# Minibinder variants against a MerR family transcriptional regulator

The target is a MerR family transcriptional regulator from the Terrabacteria group.

Target sequence: MPVNITTIAKEFAITEEELIRKSLRAFLLEQLHLFDAERKARCAKFSVKDLWEMEQLFVEGKVEEEEMLEDFQTVDYLTARVKRVETMLEEV

Starting binder sequence: GINLFLLVQGKYRDVREAAIKEYAFAGKIPDEELFEIIKKTMKKVMEKYKEKRKAVIASGSDKLKKELAKEMMKDFKEKLDKALN

All structures and binding outcomes described here are computed predictions, not measurements.

## 1. Arginine 16 to valine

The starting binder serves as the current lead, and changing its arginine 16 to valine puts the mutant far behind in the prediction. Arg16, in helix 1, forms a salt bridge with target Asp76 and rests against both Asp76 and Tyr77. The mutant cannot be placed reliably on the target, so its contacts are unknown, but a short, uncharged valine cannot supply that bridge.

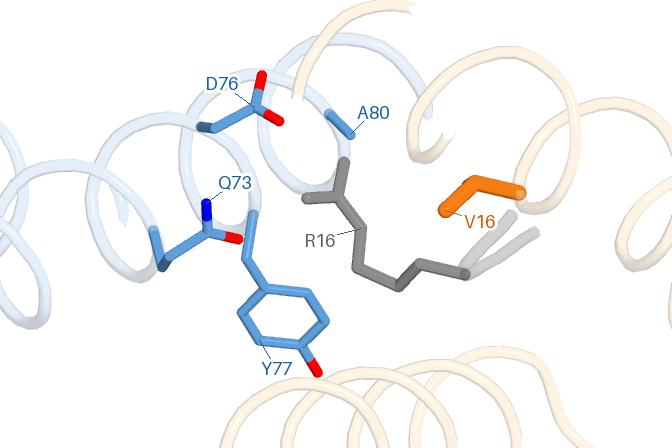
Arginine 16 (gray) to valine (orange), with target Gln73, Asp76, Tyr77 and Ala80 in blue. In every panel, a dashed line is a polar contact in that particular model; the text counts only contacts that most of the models share.

## 2. Glutamine 9 to isoleucine

Glutamine 9 to isoleucine, in helix 1, comes out level with the current lead. Isoleucine keeps glutamine's contact with target Phe72 but gives up its hydrogen bond to target Gln73. Binder Tyr12 and Lys39 pick up hydrogen bonds to Gln73, which may compensate.

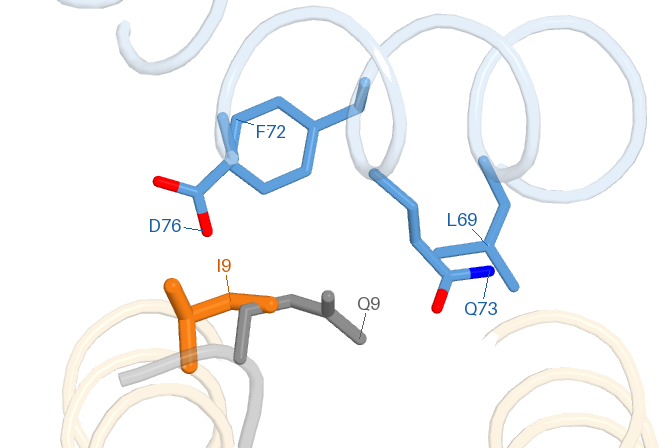
Glutamine 9 to isoleucine, with target Leu69, Phe72, Gln73 and Asp76.

## 3. Glutamine 9 to tyrosine

The prediction is about even for glutamine 9 to tyrosine. The ring lies against target Phe72, Gln73 and Asp76, and the hydrogen bond moves from Gln73 to Asp76. Binder Arg13 meanwhile loses its salt bridge to target Glu55, so gains and losses may cancel.

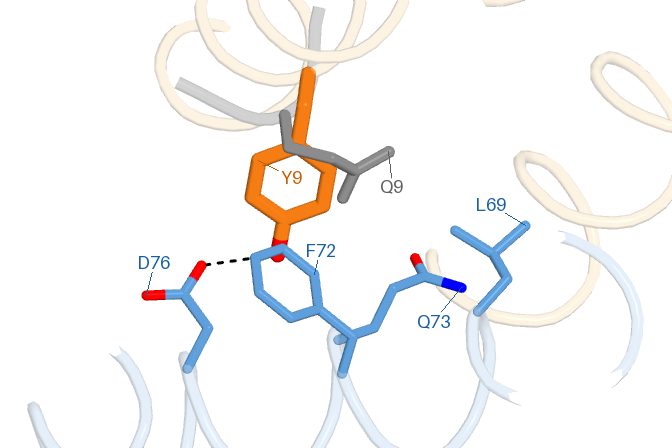
Glutamine 9 to tyrosine, with target Leu69, Phe72, Gln73 and Asp76.

## 4. Arginine 13 to asparagine

With arginine 13 to asparagine, the mutant comes out far behind in the prediction. From helix 1, Arg13 bridges the target's acidic Glu55 and Asp76, whereas the shorter, neutral asparagine only grazes Asp76. A new hydrogen bond from binder Gln9 to Asp76 appears to be a poor replacement for the lost charge pairing.

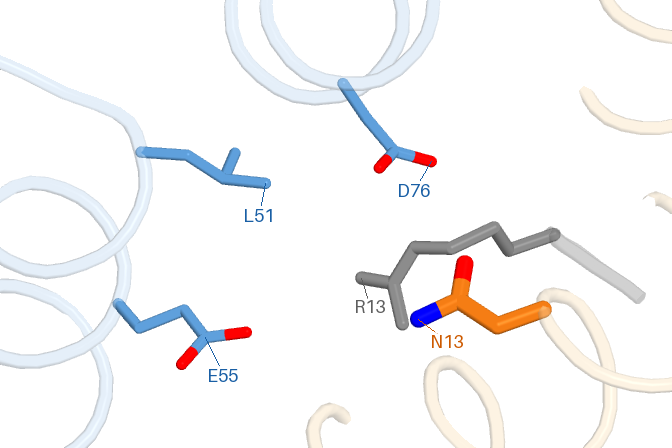
Arginine 13 to asparagine, with target Leu51, Glu55 and Asp76.

## 5. Leucine 6 to phenylalanine

Changing leucine 6 to phenylalanine in helix 1 leaves the prediction essentially unchanged. Leucine sits against target Glu55 and Phe72, and the larger ring also reaches Phe58 and Val59. The extra packing may be offset elsewhere, as binder Arg13 loses its bridge to Glu55 and binder Lys39 approaches the similarly charged target Arg42.

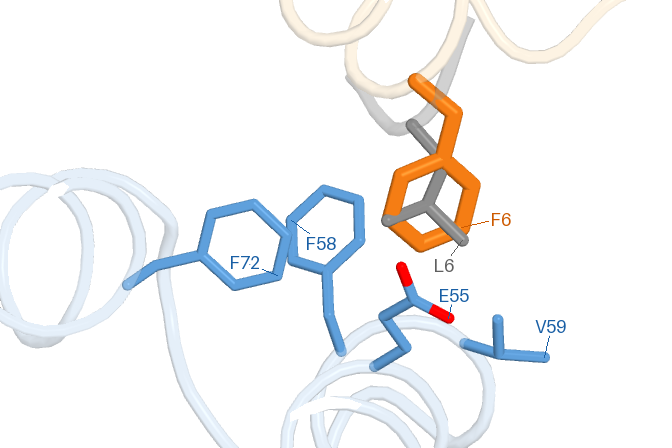
Leucine 6 to phenylalanine, with target Glu55, Phe58, Val59 and Phe72.

## 6. Arginine 16 to glutamate

Arginine 16 to glutamate falls far behind the current lead. The salt bridge to target Asp76 gives way to a negative charge beside that acid, probably turning attraction into repulsion. Binder Gln9 also loses its hydrogen bond to target Gln73, and binder Ile20 its contact with target Tyr77.

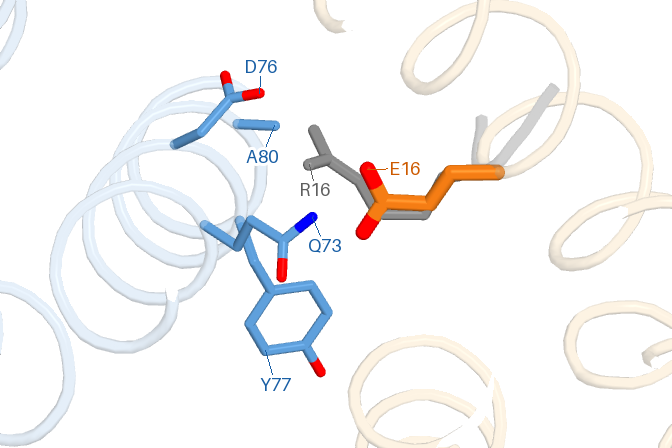
Arginine 16 to glutamate, with target Gln73, Asp76, Tyr77 and Ala80.

## 7. Glutamine 9 to arginine

The glutamine 9 to arginine mutant roughly ties with the current lead. Arginine stays against target Phe72 and trades the hydrogen bond to Gln73 for a salt bridge to Glu55. That acid already pairs with binder Arg13, which may limit the value of another positive partner.

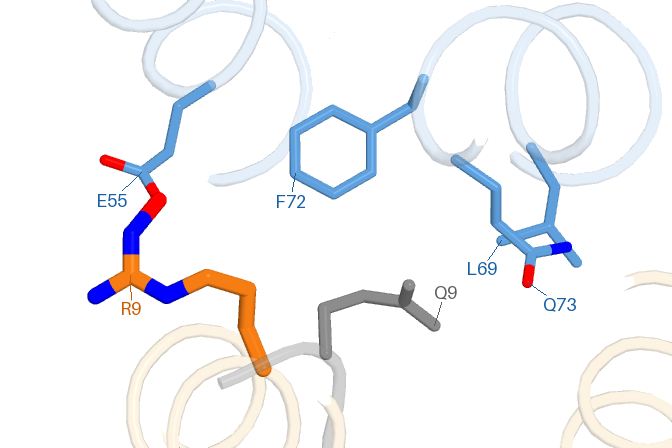
Glutamine 9 to arginine, with target Glu55, Leu69, Phe72 and Gln73.

## 8. Glutamine 9 to valine

Glutamine 9 to valine comes out neither ahead nor behind. Valine still meets target Phe72, and although the hydrogen bond to target Gln73 goes, binder Lys39 and Met42 gain contact with that residue. Every side chain tried here touches Phe72, which may explain why the position tolerates such different chemistry.

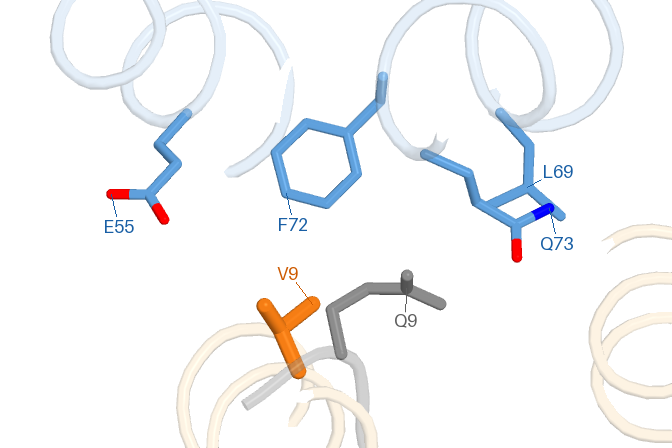
Glutamine 9 to valine, with target Glu55, Leu69, Phe72 and Gln73.

## 9. Lysine 50 to arginine

In helix 2, lysine 50 to arginine finishes level in the prediction. Both side chains form a salt bridge with target Glu66, suggesting that either positive group serves.

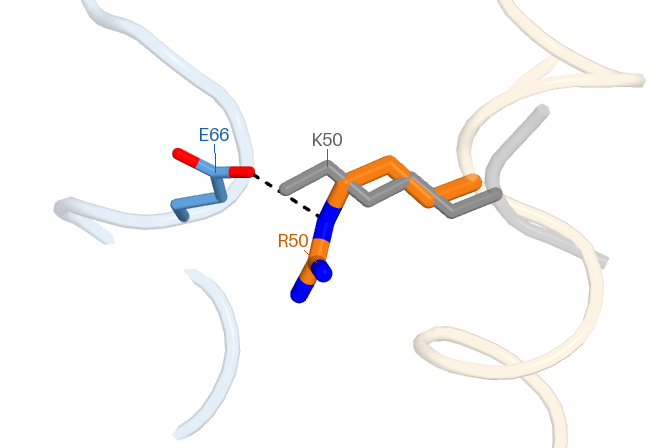
Lysine 50 to arginine, with target Glu66.

## 10. Arginine 16 to histidine

The prediction places arginine 16 to histidine behind the current lead. Histidine keeps contact with target Tyr77 but, being shorter and mostly neutral, makes no salt bridge to Asp76. Binder Ile20 also leaves Tyr77, and new contacts from binder Asn3 and Leu6 to target Phe58 apparently do not cover the losses.

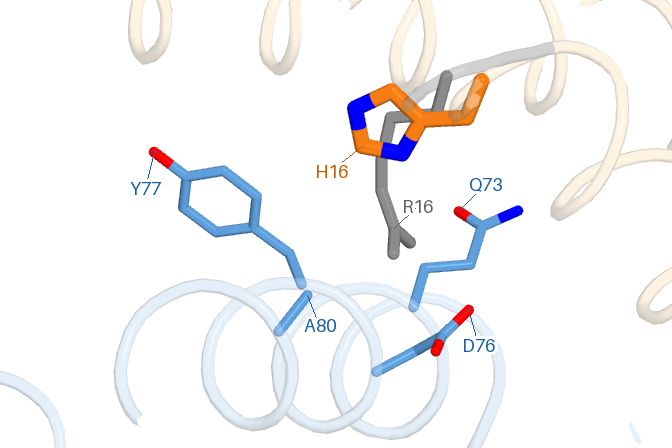
Arginine 16 to histidine, with target Gln73, Asp76, Tyr77 and Ala80.

## 11. Arginine 13 to leucine

Changing arginine 13 to leucine sets the mutant far behind in the prediction. The bridges to target Glu55 and Asp76 vanish, and leucine hardly reaches Asp76. The binder also shifts on the target, with its Arg16 and Ile20 no longer packing against target Tyr77. Together with the asparagine mutant, this suggests that a long, positive side chain here anchors the interface.

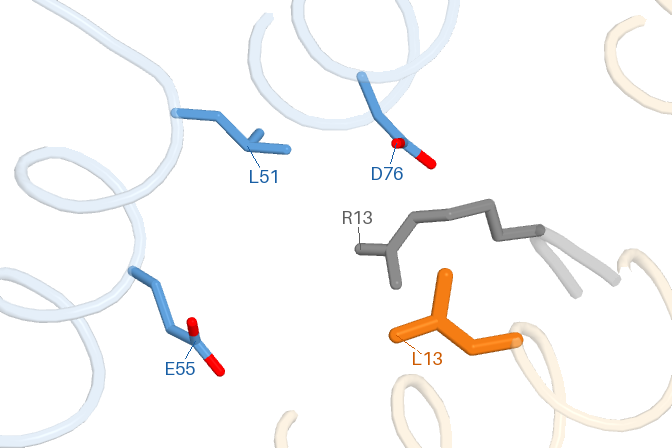
Arginine 13 to leucine, with target Leu51, Glu55 and Asp76.

## 12. Arginine 16 to leucine

Arginine 16 to leucine comes out behind, so the starting binder remains the current lead. Like histidine, leucine lies against target Tyr77 without bridging to Asp76, and binder Ile20 loses its Tyr77 contact. Both cost less than valine or glutamate, suggesting that packing on the tyrosine preserves part of arginine's contribution.

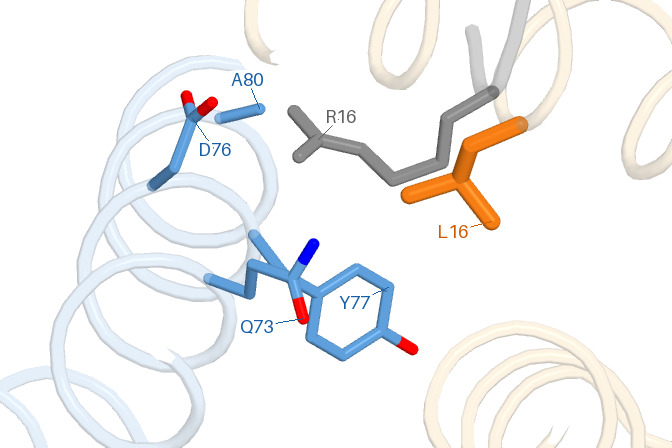
Arginine 16 to leucine, with target Gln73, Asp76, Tyr77 and Ala80.

## 13. Methionine 42 to threonine

Methionine 42 to threonine, in helix 2, comes out ahead in the prediction, and this mutant becomes the current lead. Methionine only brushes target Gln73, while threonine hydrogen bonds to it and packs against both Gln73 and Leu69. Its hydroxyl and methyl groups plausibly suit a patch where an amide adjoins a hydrophobic side chain.

Other contacts rearrange and may contribute. Target Arg81 gains a salt bridge with binder Glu17 but also lies near the positive binder Arg16. Binder Phe35 replaces Tyr12 against target Gln73, and binder Ile20 leaves target Tyr77.

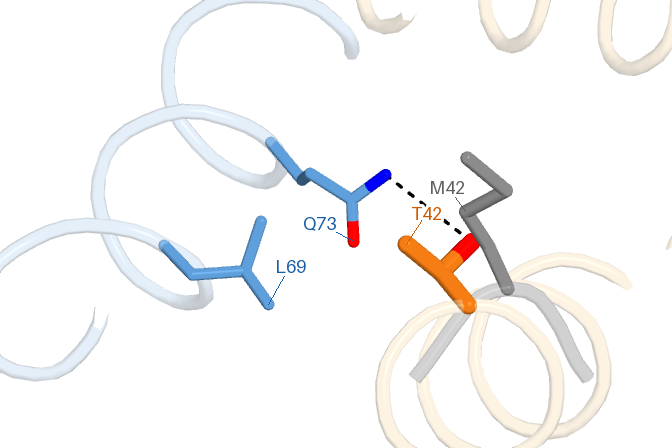
Methionine 42 to threonine, with target Leu69 and Gln73.

## 14. Aspartate 31 to glutamate

Added to the Thr42 design, aspartate 31 to glutamate moves ahead in the prediction and is carried forward in the current lead. In the Thr42 design, Asp31 of helix 2 touches and hydrogen bonds to target Tyr77. Glutamate keeps both interactions, lies against target Arg81 and forms salt bridges with Arg81 and Arg84. Since the charge is unchanged, the gain probably comes from the reach of the extra methylene group.

Nearby, binder Glu32 takes over from Glu17 in pairing with Arg81, binder Phe25 meets Arg84, and binder Arg16 is no longer close to Arg81.

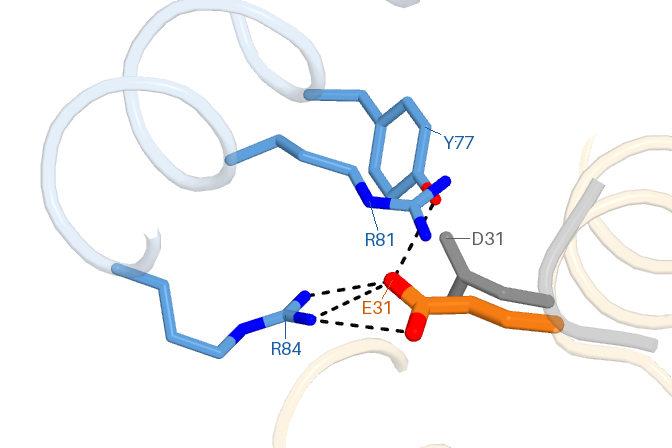
Aspartate 31 to glutamate, with target Tyr77, Arg81 and Arg84.

## 15. Methionine 72 to isoleucine

Methionine 72 to isoleucine runs even with the current lead and is not kept. Neither side chain at this position in binder helix 3 makes lasting contact with the target, consistent with the neutral result.

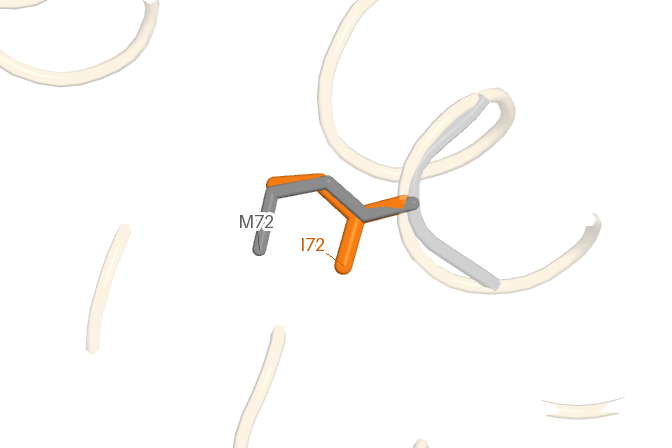
Methionine 72 to isoleucine, with no target residue near enough to draw.

## 16. Glutamate 17 to isoleucine

For glutamate 17 to isoleucine, in helix 1, the prediction is level and the substitution is left out. In the current lead, Glu17 only skims target Ala80, so there is probably little to lose when isoleucine makes no consistent contact.

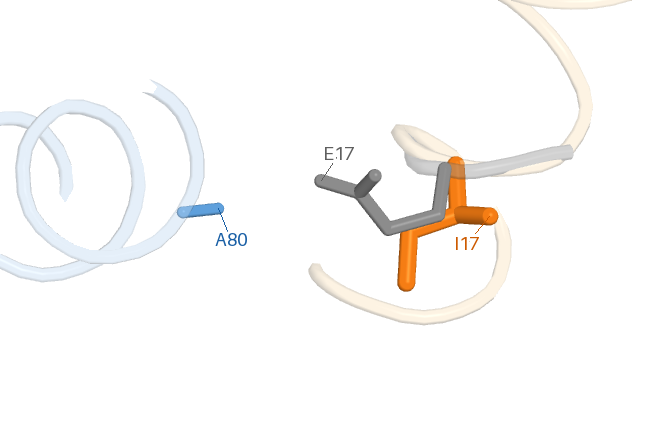
Glutamate 17 to isoleucine, with target Ala80.

## Final design

The best design in the series combines methionine 42 to threonine with aspartate 31 to glutamate. It comes out far ahead of the starting binder in the prediction, with a confidently modelled interface.

Final sequence: GINLFLLVQGKYRDVREAAIKEYAFAGKIPEEELFEIIKKTTKKVMEKYKEKRKAVIASGSDKLKKELAKEMMKDFKEKLDKALN

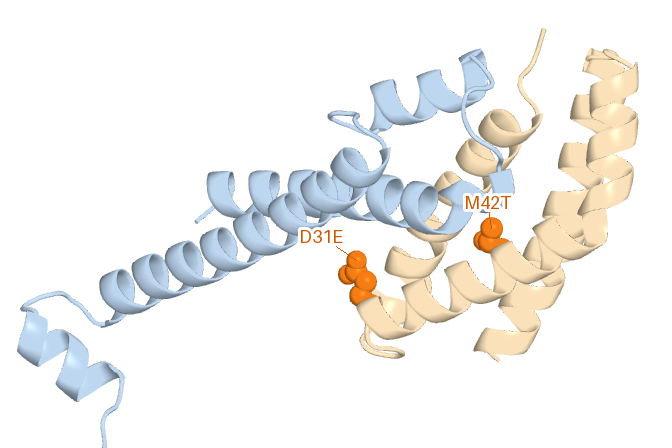
The final complex, with the target in pale blue, the binder in pale orange and the substituted Glu31 and Thr42 as orange spheres.

## What the target wants from a binder

The predictions favor arginine at binder positions 13 and 16, with Arg13 bridging target Glu55 and Asp76, and Arg16 pairing with Asp76 while resting on Tyr77. In helix 2, they favor glutamate at 31, long enough to reach target Arg81 and Arg84, and a small hydrogen-bonding threonine at 42, facing target Leu69 and Gln73.

The modelled interface also includes hydrophobic packing by binder Phe5, Leu6, Phe35 and Met46 across target Phe58, Leu69, Phe72 and Tyr77. Binder Lys39, Lys50 and Arg53 pair with target Glu70, Glu66 and Glu65, respectively. Of these binder positions, only 6 and 50 are varied, and each accepts a chemically similar residue. Position 9 accepts diverse side chains that touch Phe72, and isoleucine at binder position 17 or 72 makes little difference.

The predictions argue against neutral replacements for Arg13 or Arg16, and against an acid at position 16, beside target Asp76.